The target is a type II bacterial toxin-antitoxin system ParE-like toxin domain-containing protein from Lactobacillales.

Target sequence: MNLDYRIYFRNNAKRELKKLKDKGLMKLIRDEIYQVIAKDPHCGDRKKGKLKDIYTRPIHYQKSQYRIAYTIHEDIVTVEIIQVASRENFYKELSRKIP

Starting minibinder: DIEEIVDRLFMFLLINGMELLKKLKGKKITVEELIEILKNLLEIFIKKYNINDPEIIKELEEEVKELANSDYFKELIKEQ

Folding the sequences together gives this model.
């Protein structure tokens, strides 16, 4: 029985991924999404306040930090990837994407 | 689920297409040649995930066409 969560990319997250023209970074993001988050999405850092129920995971690549923001839809066993961006202004940009 | 498979192909094509195009640096790559490159990668993906459903394969072929015409790949082939 497959226990992995399905992964769904919000369209803005796809646009953000298309801006990352670095193979090593893209591989780390892919592996974090499909090998870590999809297998245990609750391992992420659960946010509070206006970002309630949003989870994040860091990606350390060279001398930079990126983060993946996602939500968990337990009823359909799905993780929605809502943002992939560098640490700078990550939470300001994220708060503009939540309803 | 067809939407998840399309999203997995999206990541696969971004990563492996960029890698192949960087290895071809110094060569002029037309959009038609890019489509062929991505179609070859699609064949690898289809075998890896043992995809046999013609409806799914049709959707994956549409994703290849969409990515081949994306700004992402158009910029990469300009950098050749």
């Amino acid at each position: 029985m497959n226990l992995d969560y399905r992964i769904y990319f919000r369209n803005n997250a796809k646009r953000e991924l298309k801006k990352l023209k670095d193979k090593g970074l893209m591989k780390l993001i892919r592996d974090e999404i499909y090998q870590v988050i999809a297998k245990d999405p609750h391992c992420g850092d659960r946010k509070k306040g206006k970002l309630k129920d949003i989870y994040t995971r860091p990606i350390h690549y060279q001398k930079s930090q990126y983060r993946i923001a996602y939500t968990i839809h337990e009823d359909i066993v799905t993780v929605e990837i809502i943002q992939v961006a560098s640490r700078e202004n990550f939470y300001k940009e994220l708060s503009r994407k939540i309803p | 689920d067809i939407e998840e498979i399309v999203d997995r192909l999206f990541m696969f094509l971004l990563i492996n297409g960029m890698e192949l195009l960087k290895k071809l640096k110094g060569k002029k790559i037309t959009v038609e040649e890019l489509i062929e490159i991505l179609k070859n990668l699609l064949e690898i993906f289809i075998k890896k995930y043992n995809i046999n459903d013609p409806e799914i394969i049709k959707e994956l072929e549409e994703e290849v066409k969409e990515l081949a015409n994306s700004d992402y790949f158009k910029e990469l082939i300009k950098e050749q």

Nothing here has been measured: all structures and effects on binding are a model's predictions.

Q: The starting design is the first parent, and its E4, in helix 1, lies against target R6. Can you tell me whether E4K improves or worsens predicted binding?

A: It worsens it greatly, and the parent stays. The variant cannot be placed reliably on the target, perhaps because lysine brings a positive charge up to target R6.

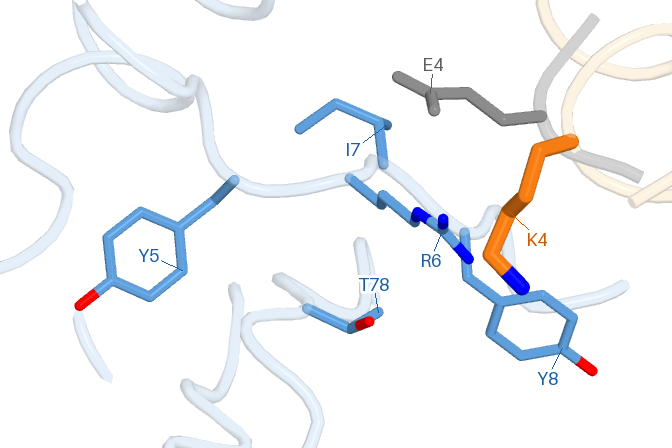
E4K near target R6 and Y8, with the old side chain gray, the new one orange and target residues blue. Throughout, dashed lines are the polar contacts of just the one model drawn; some don't hold up in repeat predictions, and the text doesn't count them.

Q: After E4A, which trims that same neighbour of target R6 to a methyl group, does the binder bind more or less avidly?

A: Far more avidly, the model suggests, and this variant becomes the parent. Binder A4 rests against target Y8. A small, neutral, helix-favoring residue probably fits beside that ring better than either long, charged one.

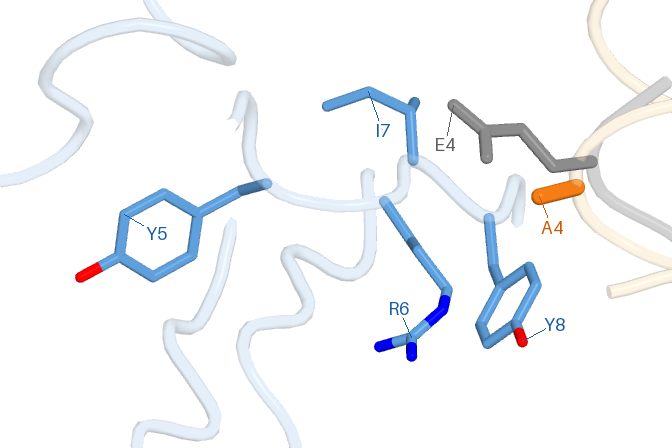
E4A beside target R6, I7 and Y8.

Q: Binder Y72, in helix 4, leans on target K18 and K21. If you tried Y72F, what outcome would you anticipate?

A: Essentially no predicted change, so the parent keeps Y72. Phenylalanine retains both lysine contacts and reaches target M26, as does binder M18, while binder D1 loses a hydrogen bond to target Y8. The hydroxyl of Y72 appears dispensable.

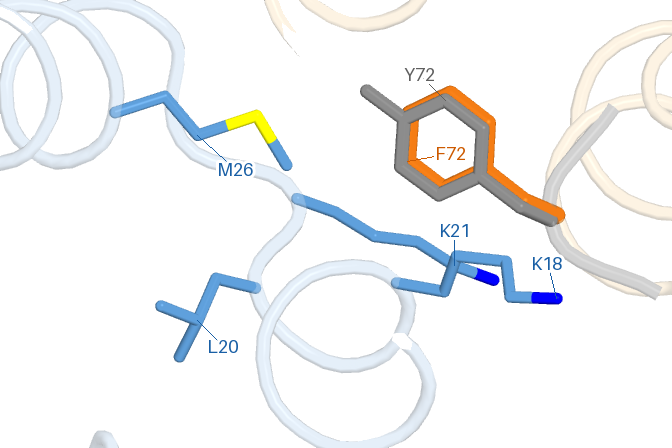
Y72F with target K18, K21 and M26.

Q: Binder F10, in helix 1, sits among target K14, L17 and K18. How would you characterise the impact of F10Q on the bound state?

A: The modelled bound state is strongly destabilised, and F10 stays. No dependable arrangement emerges. Polar glutamine is probably a poor substitute for a ring that covers leucine and the hydrocarbon stems of lysines.

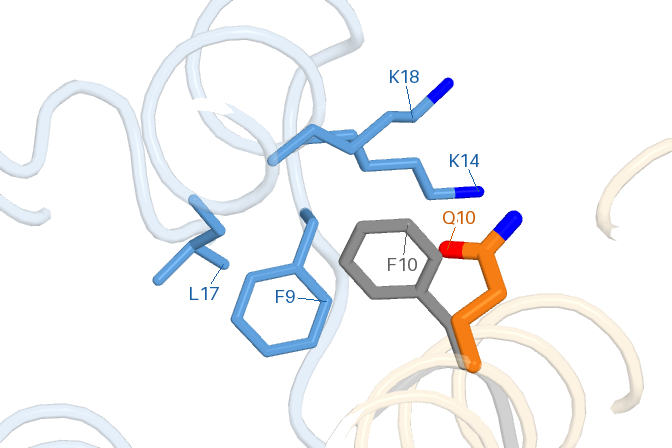
F10Q overlaid on the parent's pose, near target K14, L17 and K18.

Q: In helix 1, binder R8 touches target Y34, and binder L14 touches target L17, K18 and M26. Pick the word for the R8F/L14D variant's predicted binding: stronger or weaker?

A: Much weaker, and neither change is kept. The binder's placement becomes uncertain. Burying aspartate against a greasy patch is a plausible cause, though its effect cannot be separated from that of R8F.

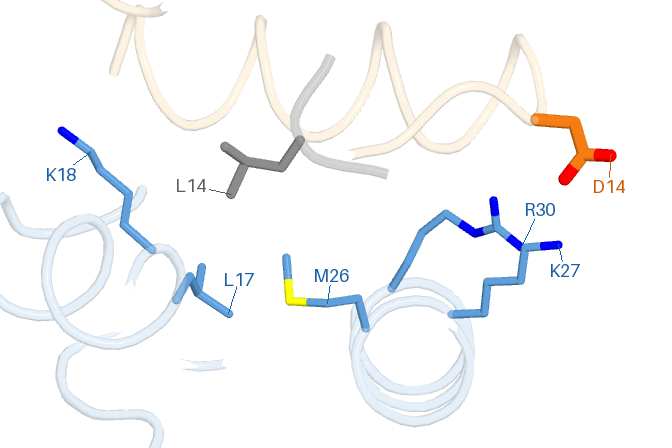
L14D overlaid on the parent's pose, near target L17, K18 and M26.

Q: Binder M11, in helix 1, fits against target F9, L17 and R30, while binder Y72 meets target K18 and K21. Does M11G/Y72Q improve or worsen predicted binding?

A: It worsens it sharply, leaving the parent in place. No convincing complex forms in the model. Glycine removes a nonpolar side chain and tends to loosen helices, and glutamine removes a ring; either could be responsible.

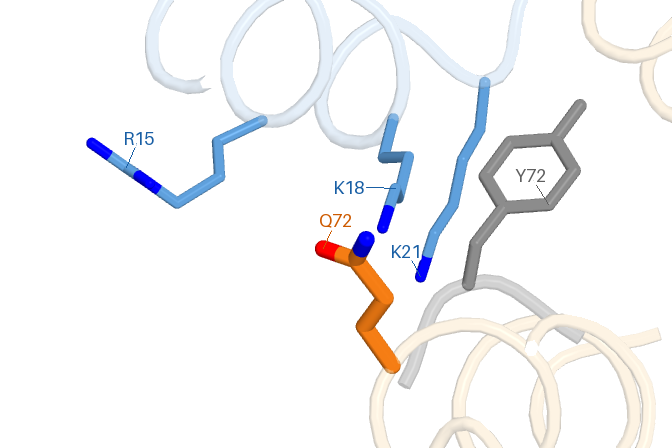
Y72Q overlaid on the parent's pose, near target K18 and K21.

Q: Binder F10 and M11 both touch target L17, from adjacent helix positions. After F10N/M11F, is binding more or less avid?

A: Far less avid, by prediction, so both changes are dropped. The model finds no trustworthy docking. Asparagine may leave the nonpolar surface uncovered, and a rigid ring may not fit where flexible methionine does.

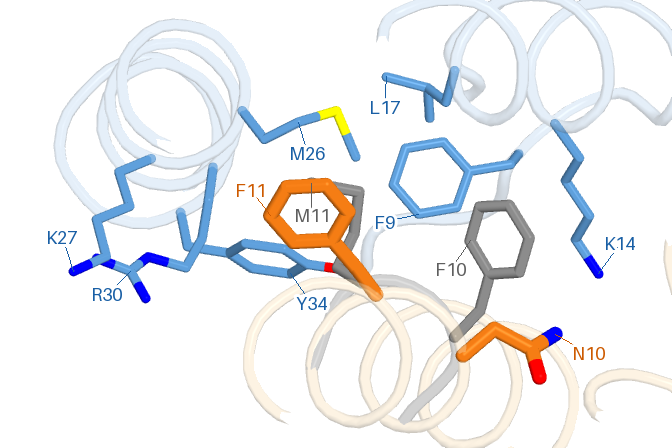
F10N/M11F overlaid on the parent's pose, near target F9, K14, L17 and R30.

Q: F10Y adds a hydroxyl to the binder ring that lies on target K14, L17 and K18. What outcome for binding would you anticipate?

A: A steep predicted decline, and F10 remains. The variant has no reliable bound position. The site may lack room or a partner for the hydroxyl, and a dislike of polar groups would also fit the glutamine and asparagine variants.

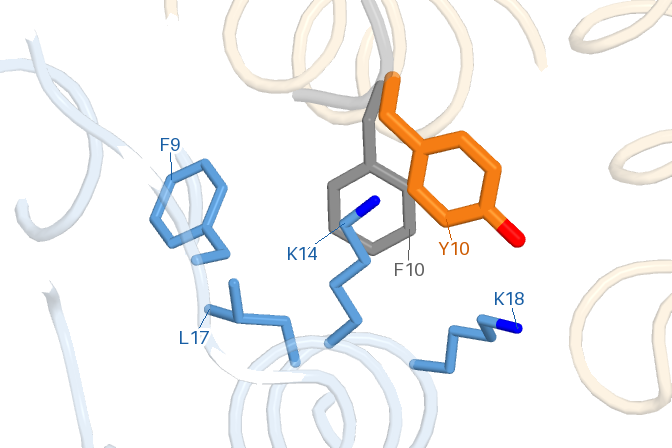
F10Y overlaid on the parent's pose, near target K14, L17 and K18.

Q: In helix 1, binder D7 hydrogen-bonds to the backbone of target F9 and forms a salt bridge with target K14, while binder E19 pairs with target K23. How does D7L/E19R affect the bound state?

A: It is heavily destabilised in the model, with no clear placement, and the parent stands. Leucine cannot make aspartate's polar bonds, and arginine may repel target K23. Their shares of the loss are unknown.

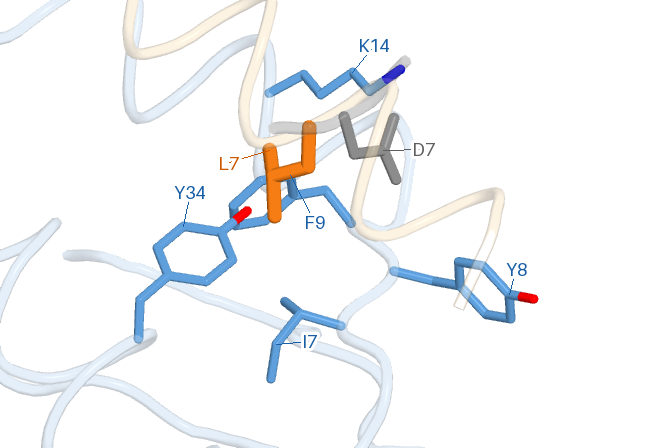
D7L overlaid on the parent's pose, near target Y8, F9 and K14.

Q: Binder K22, further along helix 1, only grazes target K21. Is the K22E variant's predicted binding stronger or weaker?

A: Stronger, and the parent now carries E4A/K22E. Binder E22 forms a salt bridge with target K23, and binder E19 switches its bridge from target K23 to K27. Reversing the charge likely lets the two acids serve separate lysines on this basic patch.

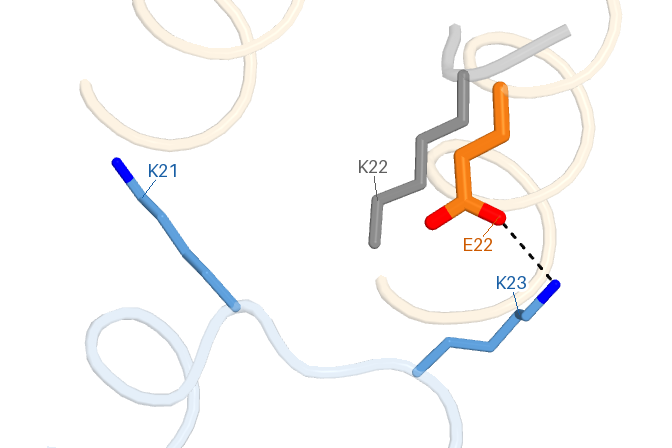
K22E beside target K21 and K23.

Q: Binder D71, in helix 4, makes only glancing contact with target K21. Can you tell me whether D71Y improves or worsens predicted binding?

A: It worsens it greatly, so D71 is retained. The tyrosine makes no lasting contact with the target. The contacts do not explain so large a loss.

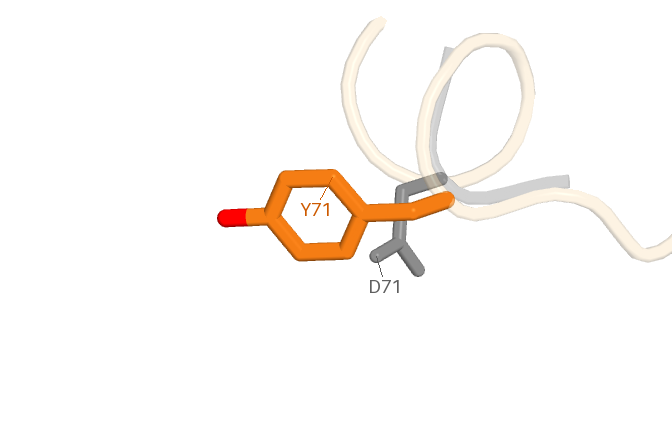
D71Y, with no target residue close enough to draw.

Q: D71L puts leucine at that same position on the fringe of target K21. Does the binder bind more or less avidly?

A: Far less avidly, the model indicates, and D71 again stays. Leucine finds no steady partner. Binder K74 gains a hydrogen bond to the backbone of target K18, but binder L14 and Y72 lose that residue, and binder E19 loses its bridge to target K27. Both replacements remove a negative charge, which may matter near this lysine-rich surface.

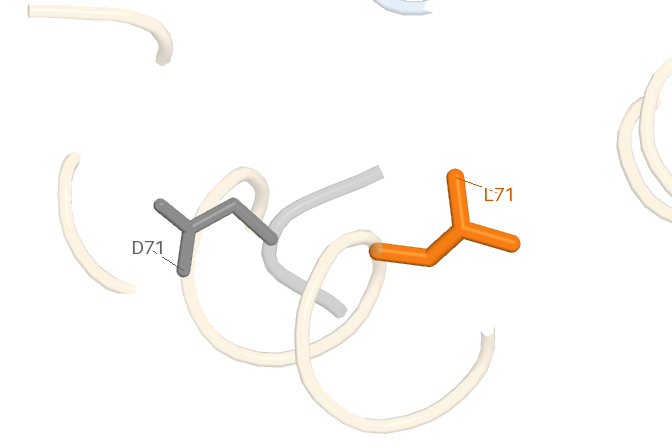
D71L, with no target residue near enough to show.

Q: Binder M18, in helix 1, stretches across target K21, D22 and K23. If you tried M18I, what would you anticipate?

A: A large decline in predicted binding, so M18 is kept. Isoleucine reaches only target K21. Binder E22 loses its bridge to target K23, and binder E19 shifts back from target K27 to K23. The shorter, branched side chain probably cannot span this stretch.

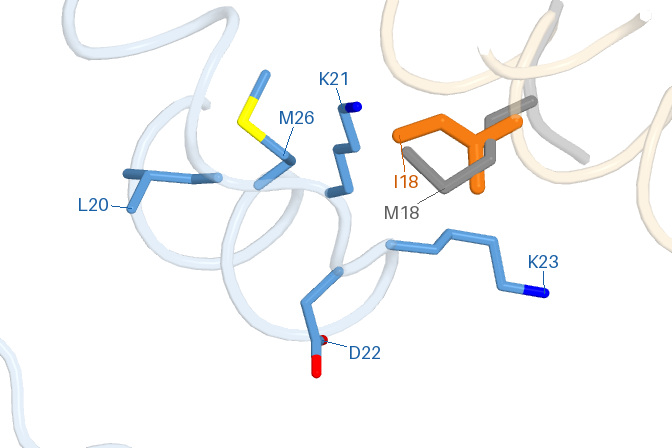
M18I with target K21, D22 and K23.

Q: Binder R8 rests on target Y34. How would you characterise the impact of R8G on the bound state?

A: It is predicted to be destabilised, and the parent keeps R8. Glycine scarcely reaches target Y34. Lost packing and a more flexible helix could both contribute.

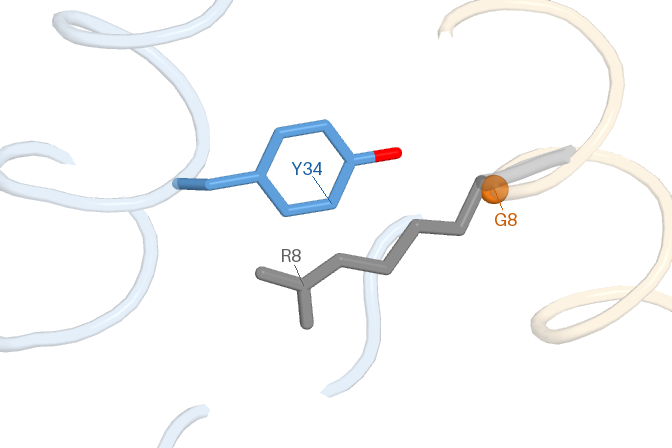
R8G beside target Y34.

Q: Binder M11 nestles against target F9, L17 and R30. Pick the word for the M11E variant's predicted binding: stronger or weaker?

A: Much weaker, and the change is discarded. The model cannot settle on a complex. Although target R30 offers an opposite charge, burying glutamate beside target F9 and L17 probably costs more than a salt bridge could repay.

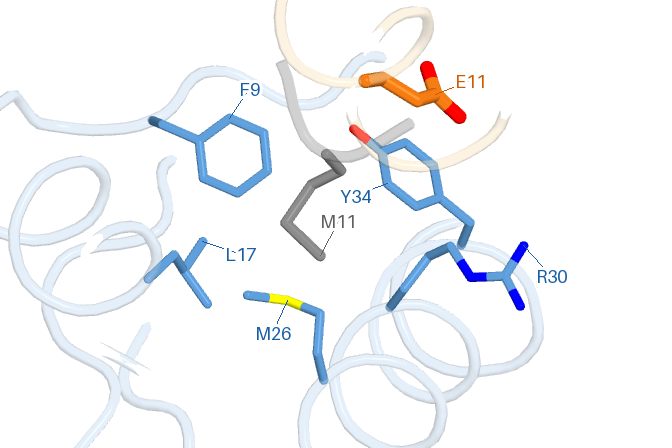
M11E with target F9, L17 and R30.

Q: Binder I46, in helix 2, has no persistent contact with the target. Does I46L improve or worsen predicted binding?

A: Neither; it looks neutral, and the parent is unchanged. Leucine also makes no steady contact, so this conservative swap probably leaves the binding face alone.

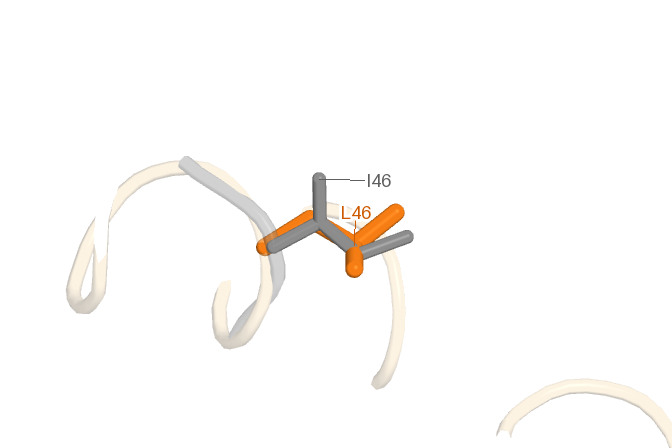
I46L, with no target residue close enough to draw.

Q: Binder D1, in the opening loop, touches target R6 and hydrogen-bonds to target Y8, which binder E3 in helix 1 also touches. After D1S/E3R, is binding more or less avid?

A: More avid, by prediction, and both changes join the parent. Binder S1 keeps the hydrogen bond. Binder R3 lies along target Y8, hydrogen-bonds to the backbone of target F9 and forms a salt bridge with target E80, while binder M11 trades target F9 for M26. The arginine's bonds are a plausible explanation, but neither change is tested alone.

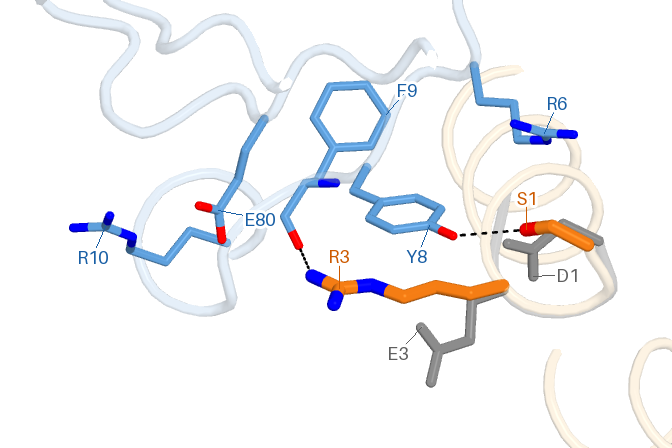
D1S/E3R with target R6, Y8, F9 and E80.

Q: Binder D7 bonds to target K14 and the backbone of target F9, and binder Y72 covers target K18 and K21. What would you anticipate from D7E/Y72I?

A: A large predicted decline, so neither change is adopted. Binder E7 keeps the salt bridge and touches target Y8 and F9, but lacks the backbone hydrogen bond, and binder I72 merely brushes the lysines. Binder A4 loses target Y8, binder M11 exchanges target L17 for F9, and binder E75 loses its bridge to target K21. The longer acid, the missing ring or both may upset the fit.

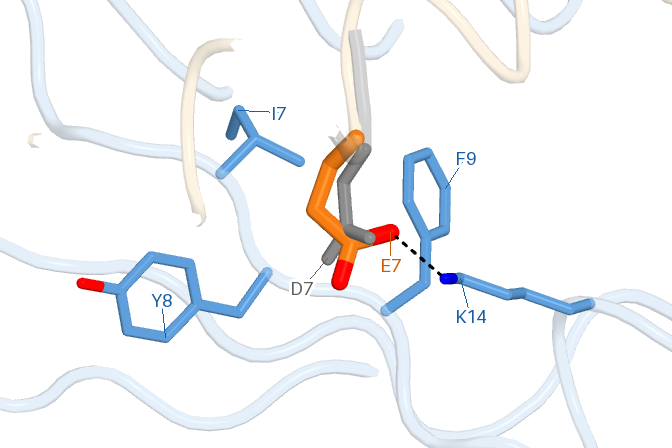
D7E with target Y8, F9 and K14.

Q: Binder F10 meets target K14, L17 and K18, and binder M11 now meets target L17, M26 and R30. How does F10Y/M11Y affect the bound state?

A: The computed bound state is severely destabilised, with no credible placement, and the parent holds. F10Y alone is damaging in an earlier parent and may suffice here, so the effect of M11Y is unresolved.

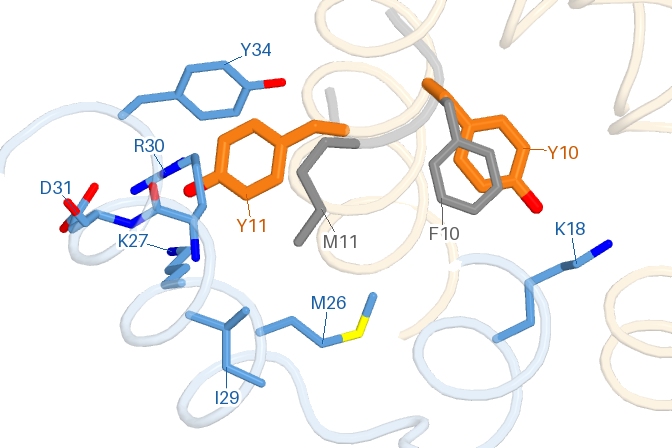
F10Y/M11Y overlaid on the parent's pose, near target K18, M26 and R30.

The best design overall carries D1S/E3R/E4A/K22E. It has a confidently modelled interface and is predicted to bind far better than the starting design.

Final sequence: SIRAIVDRLFMFLLINGMELLEKLKGKKITVEELIEILKNLLEIFIKKYNINDPEIIKELEEEVKELANSDYFKELIKEQ

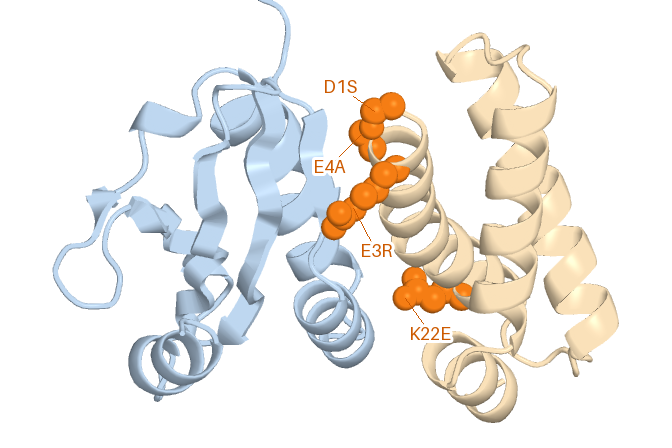
The final complex, with the target pale blue, the binder pale orange and the side chains of D1S/E3R/E4A/K22E as orange spheres.

The predictions favor a binder whose helix 1 lays a nonpolar stripe of F10, M11, L14, I15 and M18 over target L17, M26 and the stems of nearby basic residues. Binder position 10 does best with plain phenylalanine, and positions 11 and 18 with flexible methionine. Polar or charged groups at 10 and 11, and isoleucine at 18, are best avoided.

Beside the target strand bearing Y8 and F9, the predictions favor small alanine over glutamate or lysine at binder position 4, the S1/R3 pair, and D7 with its backbone hydrogen bond and salt bridge. Binder R8 serves better than glycine against target Y34. At the helix's other end, they favor the acids E19 and E22 facing target K27 and K23.

In binder helix 4, they favor an aromatic ring at position 72, either tyrosine or phenylalanine, with E75 nearby to pair with target K21. Hydrophobic replacements for binder D71 are disfavored, even though that aspartate hardly meets the target.